# Designing a minibinder against a cyanobacterial universal stress protein

The target was a putative universal stress protein from Cyanophyceae, possibly a single domain of it: MVLFSKDRILVPTDFSEKSIQAIKETNAFADANTQLYIVHVLKPLEATEPGVVWESVDTEKRTQTILALFEEKFPKSEYEGLVFEVRNGDPTAEIIDYAEYRNIDLIVMPSRGRTGISRFFMGSIAERVVRFAHCPVLVLKQQKKATTATT

The starting design was a 71-residue minibinder: RRLVIFNFRIRRREGDGDIRYDVYLFLNVGGREILFIEVDEPFPSLRDLFRFLRRNESRFLRRALRRLRRR

The two are predicted to dock like this:
């Protein structure tokens, strides 16, 4: 039994710099047997009108925008073999459900950890995914020294 | 079933030209996360880290099972 497999890796993204960096680091860490899955979860817009049809059309348009953004950031000519999907719903639930659907072996979560403040501060999504995922979760917490002069 | 899941948190640190990864392994028991192992060796790459985890997974599994049975 392989406890720590990297055969199927999921990296959720909100297109923040940290999440984009996490995709790049995970892709560089992958080998020939690794399949990388990238997911972005669109949260439902607040319903201000009774027309569900408008929500569906808006969601499709938002999905196409996100697909185009991903291709711009990760062109297939440079990043062959990435699987990118857009899901709709609660980020935590959709990440966990997608991970089960794809039989993910490892989830890589970017985190906006505060350097030197807390050992394991995570965003609320990362905290919940760690609690409820079926597989190991690797939380990447960035700790950087200041690049400007200290004084 | 999935009563116990290993989770790990990794702190990526950048120094003077060095990148290091500190690793903390946790057991998830019934939705509660318990610090299981703190790895005292920093790793210079995710590849080195993951190689270490895979080489030691039987030991980690046995240690986790012993800890759970003591409860």
């Amino acid at each position: 039994m392989v406890l720590f497999s990297k055969d199927r890796i999921l990296v959720p993204t909100d297109f923040s710099e940290k999440s984009i960096q996490a995709i790049k680091e995970t892709n560089a860490f992958a080998d020939a047997n690794t399949q990388l899955y990238i997911v972005h979860v669109l949260k439902p817009l607040e319903a201000t009108e009774p027309g569900v049809v408008w929500e569906s059309v808006d969601t499709e348009k938002r999905t196409q925008t996100i697909l185009a953004l991903f291709e711009e950031k990760f062109p297939k000519s440079e990043y062959e073999g990435l699987v990118f999907e857009v899901r709709n719903g609660d980020p935590t639930a959709e990440i966990i459900d997608y991970a089960e659907y794809r039989n993910i072996d490892l989830i890589v979560m970017p985190s906006r950890g505060r350097t030197g403040i807390s050992r394991f501060f995570m965003g609320s999504i990362a905290e919940r995914v760690v609690r409820f995922a079926h597989c190991p979760v690797l939380v990447l917490k960035q700790q950087k020294k200041a690049t400007t002069a200290t004084t | 079933r999935r009563l116990v899941i290993f989770n790990f948190r990794i702190r990526r640190r950048e120094g003077d030209g060095d990148i290091r990864y500190d690793v903390y392994l946790f057991l998830n028991v019934g939705g509660r996360e318990i610090l299981f192992i703190e790895v005292d060796e920093p790793f210079p790459s995710l590849r080195d880290l993951f190689r270490f985890l895979r080489r030691n997974e039987s030991r980690f599994l046995r240690r986790a099972l012993r800890r759970l049975r003591r409860r």

The target site centred on a strand running from V137 to Q143. Around it lay the N-terminal segment M1 to K6, helical residues E25, A28, F29, V130 and R131, a neighbouring strand carrying L106, and loop residues including F120, H134 and P136.

All structures and binding effects described here were computed rather than measured. A script chose the replacements, and each mutant was built on and compared with the best design so far, called the template. The first template was the starting design, which could not be placed on the target with confidence.

## I10V+I19T

The call for I10V+I19T was a large rise in predicted binding. The binder now had a defined position. V10, in its first strand, rested against target L138 and L140 and formed backbone hydrogen bonds with V139 and K141, pairing the two proteins strand to strand. T19, in the second strand, made no lasting contact.

Valine suits strands and is a little smaller than isoleucine, so it may have fitted better between the leucines, although neither replacement was tested alone. Both entered the template.

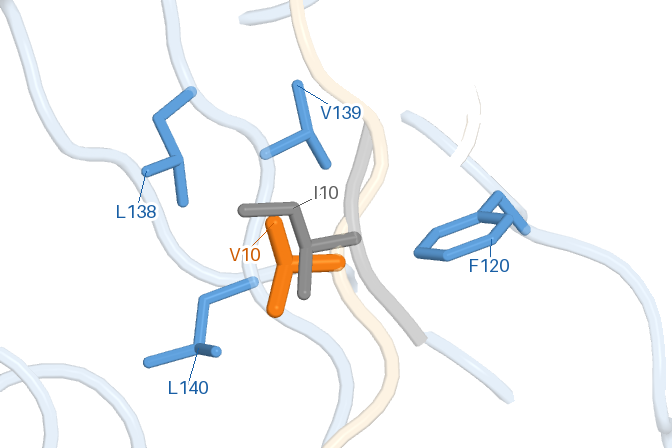
I10V near target F120, L138, V139 and L140, with the old side chain gray, the new one orange and target residues blue. In every panel, a dashed line is a polar contact in that particular model; the text follows the consensus of the predictions, so the two can differ.

## R13Y

With R13Y applied, predicted binding went up. Both the old and new side chains lay against target Q143, at the end of the paired strand. Nearby, binder R11 gained contacts with target F120 and K141, and binder R12 gained a hydrogen bond to Q142, while binder L46 lost touch with E25. Removing a charge from a run of arginines may have helped the strand settle. Y13 was kept.

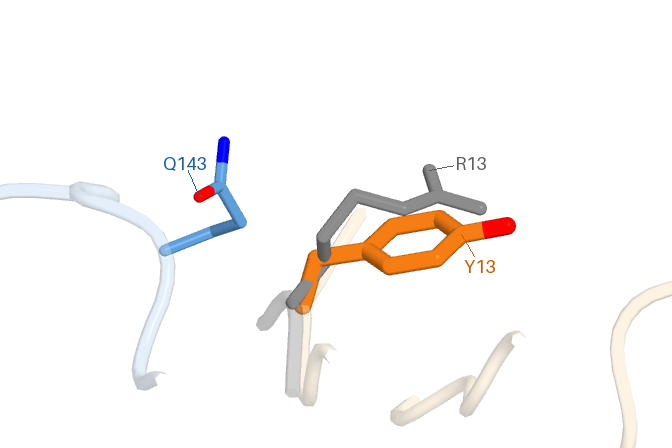
R13Y beside target Q143.

## N7I

The N7I mutant was expected to bind much more weakly than the template. Binder N7, in the first strand, had hydrogen-bonded to the backbone of target V137. Isoleucine, whose side chain cannot do this, leaned on V130 instead. Binder F6 gained backbone bonding to V137, but binder I5 left P136, and binder R9 and R11 left F120. The asparagine probably helped align the strand, and it stayed.

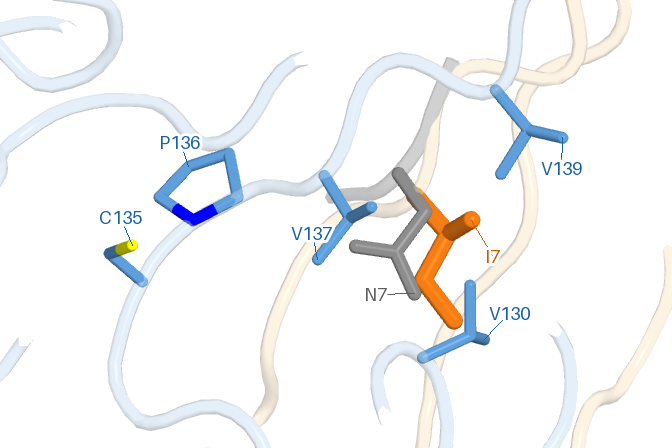
N7I with target V130, C135, P136, V137 and V139.

## V10K+L46M

Judged against the template, V10K+L46M greatly diminished predicted binding, and the binder no longer had a reliable placement. V10 had sat against target L138 and L140, and L46, in the binder's helix, against target F29. Burying a lysine's charge among leucines seems the likelier problem, since methionine remains hydrophobic, but the effects were not separated. Neither was retained.

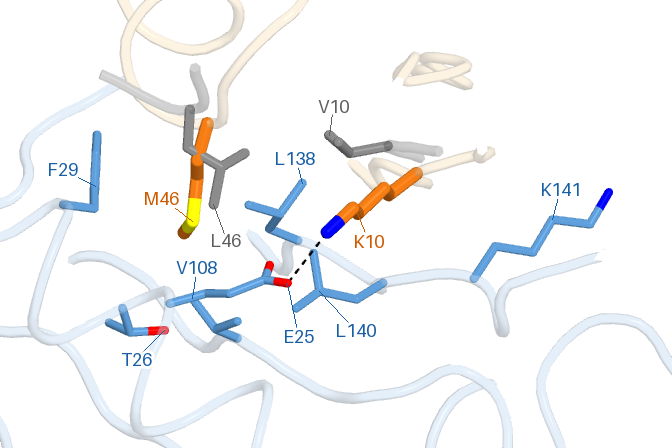
V10K+L46M among target E25, F29, L138, L140 and K141.

## F8D+E14T

With F8D+E14T, modelled recognition of the target deteriorated sharply, leaving no trustworthy arrangement of the complex. Binder F8 had nestled among target F4, L106, P136 and L138 while its backbone paired with V137 and V139. Binder E14, at the strand's end, had only grazed K145. Aspartate is poorly suited both to strands and to oily pockets, which could explain the loss, though E14T may have contributed. The template stood.

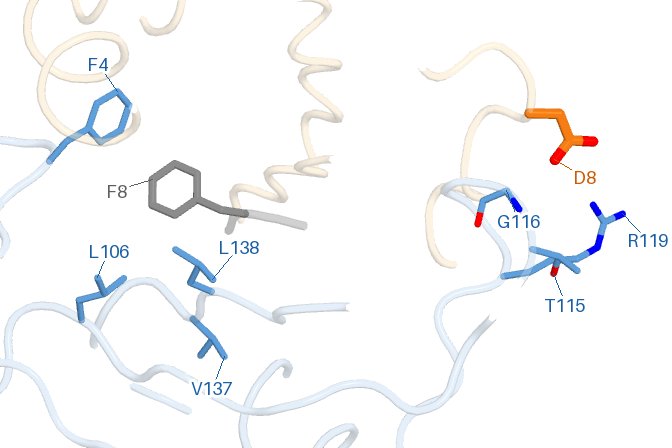
F8D, with the mutant laid onto the earlier design's pose, near target F4, L106, V137 and L138.

## R12Y+L46F

R12Y+L46F was predicted to weaken binding greatly, and the model could not position this mutant confidently. Binder R12 had formed a salt bridge with target E25, a hydrogen bond to Q142, and backbone bonds with K141 and Q143. Tyrosine could not supply the charge, and a bulkier residue at binder position 46 may also have crowded target F29. The pair was discarded.

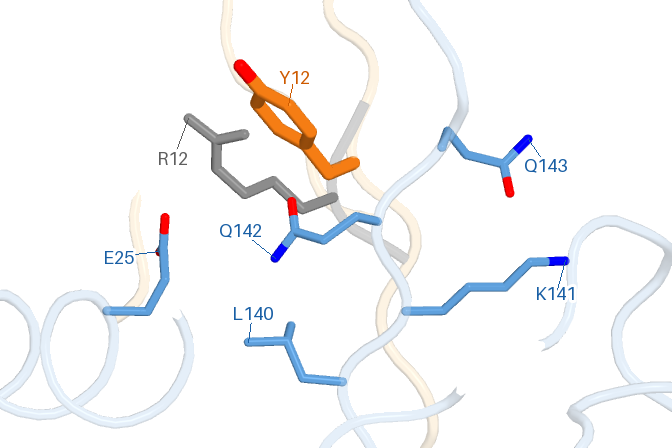
R12Y, with the mutant superimposed on the earlier design's pose, near target E25, K141, Q142 and Q143.

## E33R+E57R

For E33R+E57R, the prediction was a steep fall in binding, again without a dependable placement. E33, in the binder's third strand, had touched target V130. E57, in the helix, had lain along target V2, L3 and F4 and hydrogen-bonded to the backbone of L3 and F4. A carboxylate can accept bonds from backbone NH groups, whereas arginine's side chain is a donor. Both reversals also added positive charge to an arginine-rich binder. Either could have mattered, and both glutamates remained.

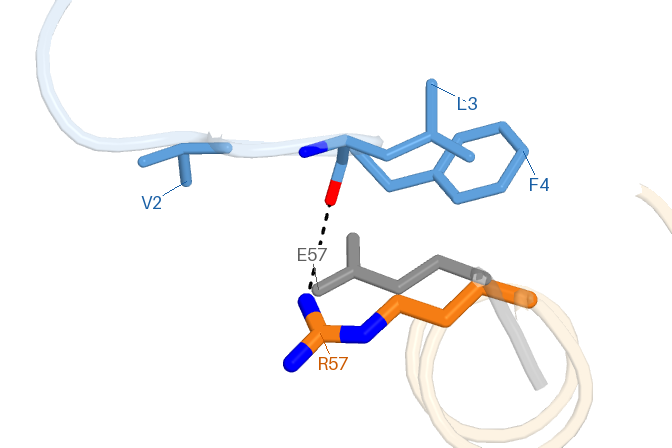
E57R beside target V2, L3 and F4.

## F6D+F50M

Once F6D+F50M was applied, predicted binding went far down and the complex became uncertain. In the first strand, binder F6 had covered target L3 and F4. From the helix, binder F50 had reached target F4, S5, K6, F29 and L106. The mutant thus removed aromatic rings from both sides of target F4, probably leaving that hydrophobic area poorly covered, although their separate shares were unknown. It was not carried forward.

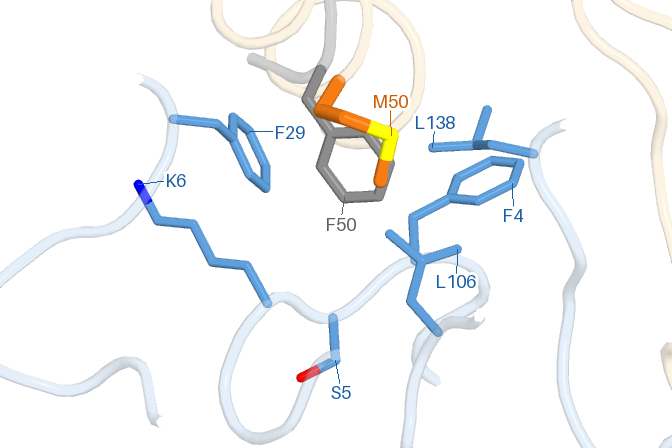
F50M among target F4, S5, K6, F29, L106 and L138.

## R12V

The R12V mutant was expected to show far weaker binding than the template. Valine preserved the backbone bonds with target K141 and Q143 and still touched Q142, but the salt bridge to E25 and the hydrogen bond to Q142 disappeared. This single replacement suggested that strand pairing was not enough here: the long, charged side chain mattered, consistent with the earlier tyrosine mutant. R12 stayed.

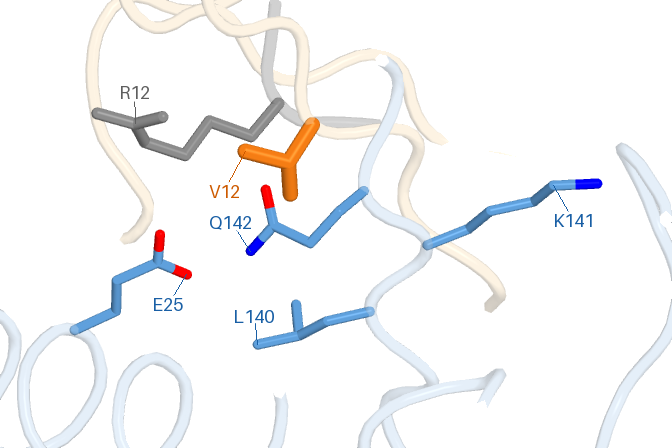
R12V near target E25, L140, K141 and Q142.

## F6G+Y24W

Against the template, F6G+Y24W brought a large drop in computed binding. Where binder F6 had covered target L3 and F4, glycine only brushed F4 and P136. In the second strand, Y24 had grazed target I117, and tryptophan found no stable partner. Other contacts shifted: binder I5 moved from H134 and P136 to L3, and binder R11 left F120. Losing the ring and loosening the strand with glycine was a plausible cause, though Y24W could not be excluded. Neither was kept.

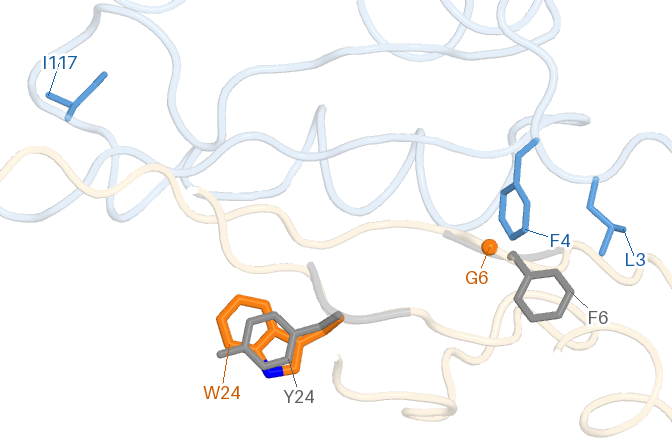
F6G+Y24W with target L3, F4 and I117.

## R47K

With R47K, recognition of the target was predicted to improve. R47, in the binder's helix, had hydrogen-bonded to the backbone of target A28 and A30, but had also sat close to the positive K6. Lysine gave up those bonds and lay against F29. It is still positive, but was no longer close to K6, so reduced repulsion may have outweighed the lost bonds. K47 joined the template.

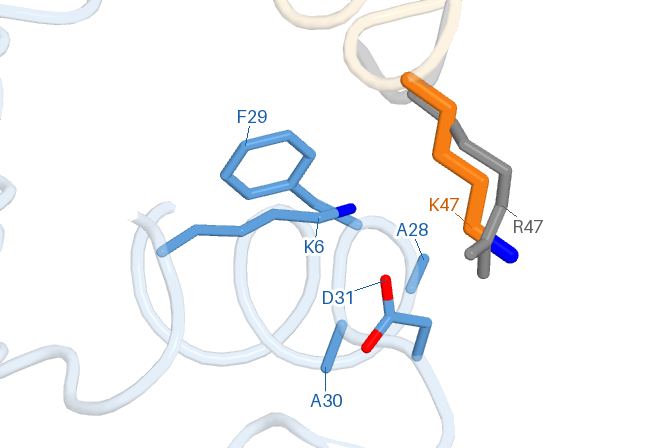
R47K near target K6, A28, F29, A30 and D31.

## R11K

R11K was predicted to weaken binding. Like the arginine, binder K11 touched target F120, and it added contact with Q143 and a hydrogen bond to the backbone of S118. Elsewhere, binder N28 and G31 lost their hydrogen bonds to target R131. Arginine's flat guanidinium group may suit the F120 ring better, but the local contacts did not clearly explain the decline. R11 was retained.

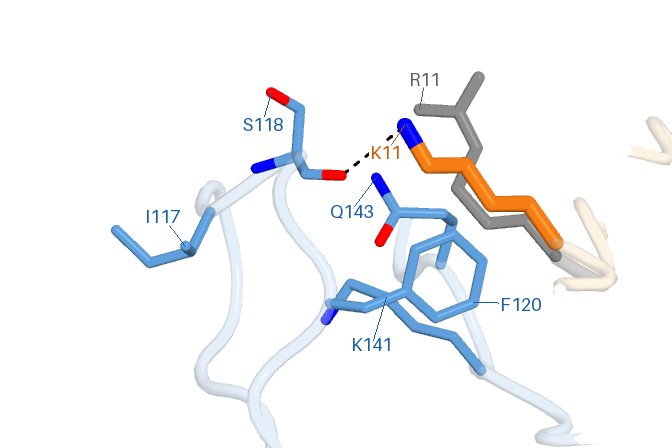
R11K among target I117, S118, F120, K141 and Q143.

## F50W+R70Q

The call for F50W+R70Q was stronger predicted binding. Binder W50 met the same target residues as the phenylalanine: F4, S5, K6, F29 and L106. Position 70, near the end of the binder's helix, had no persistent contact before or after. The larger ring may have filled the hollow more completely, or the lower positive charge may have helped; the contacts did not settle this. Both replacements entered the template.

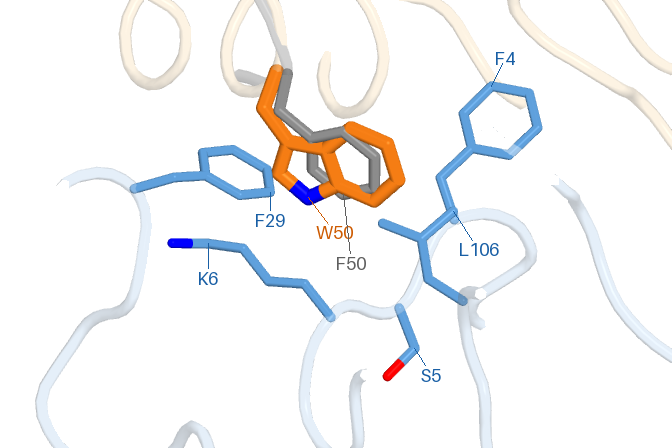
F50W among target F4, S5, K6, F29 and L106.

## E33I+L49A

When E33I+L49A was applied, computed binding fell steeply. Isoleucine at binder position 33 lost the glutamate's contact with target V130, while helix position 49 did not engage the target as either leucine or alanine. Binder N7 gained contact with V130, and binder R12 stopped resting against Q142. These modest shifts hardly explained so large a loss, and shortening L49 may have disturbed the binder's own core. The template was unchanged.

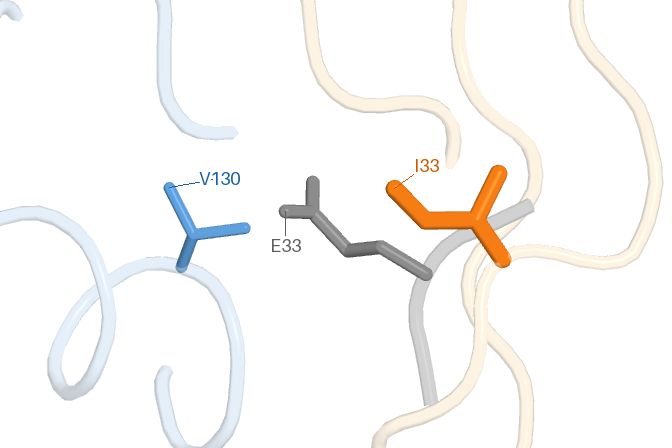
E33I near target V130.

## R9D+R12I

The R9D+R12I mutant was expected to bind far more weakly than the template. Binder R9 had lain on target F120, whereas aspartate only skimmed V139. I12 lost the E25 salt bridge, the Q142 hydrogen bond and the backbone pairing, and merely brushed target L140, K141 and Q142. Binder Y21 also lost its hydrogen bond to E25. The result agreed with R12V, although R9D may have added to the loss. Both arginines stayed.

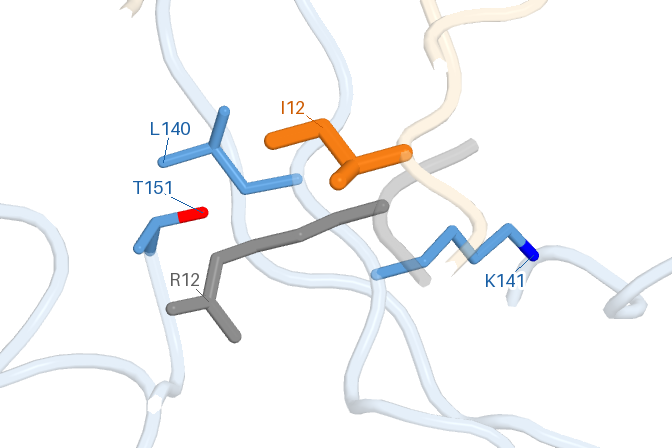
R12I, with the old binder laid onto the new pose, near target L140, K141 and T151.

## F8L

Judged against the template, F8L left predicted binding about the same. Leucine kept the backbone bonds with target V137 and V139 and the contact with L138, but no longer reached F4, L106 or P136. Meanwhile, binder L25 gained contact with target F4, and binder W50 hydrogen-bonded to its backbone, perhaps compensating. Set beside the aspartate mutant, this suggested that position 8 needed hydrophobic character more than a ring. With no clear gain, F8 remained.

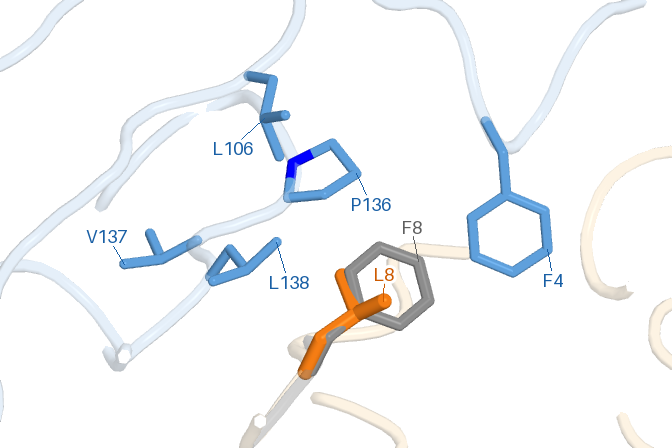
F8L among target F4, L106, P136, V137 and L138.

## The resulting design

The best design carried I10V+I19T+R13Y+R47K+F50W+R70Q: RRLVIFNFRVRRYEGDGDTRYDVYLFLNVGGREILFIEVDEPFPSLKDLWRFLRRNESRFLRRALRRLRQR

It was predicted to bind far better than the starting design, with a confidently modelled interface. Its first strand paired with the target's strand, its helix covered the target's N-terminal segment and F29, and binder N28, G31 and E33 met target V130 and R131.

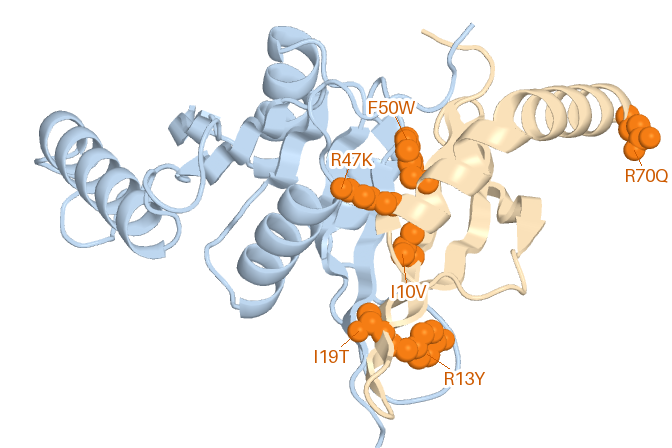
The whole final complex, with the target pale blue, the binder pale orange and side chains that differ from the start as orange spheres.

## What this target wants from a binder

The predictions favored a binder strand whose backbone paired with target V137 to K145 through positions 8, 10, 12 and 14. Along it, they favored asparagine at 7 to bond with the target backbone, phenylalanine or leucine at 8, and valine at 10 against target L138 and L140. Arginine at 12, bridging to target E25, had particularly clear support. Arginine was also preferred to lysine at 11, and tyrosine to arginine at 13.

Around target L3, F4 and F29, the best model used aromatic rings at binder positions 6 and 50, leucine at 46, and glutamate at 57 to bond with the exposed backbone. These preferences rested on paired replacements and were less certain. At 47, lysine was favored over an arginine that approached target K6.

The predictions argued against trading the polar side chains at binder positions 7 and 12 for hydrophobic ones. More tentatively, they disfavored charges at 6, 8 and 10, glycine at 6, aspartate at 9, and replacing E33, L49 or E57.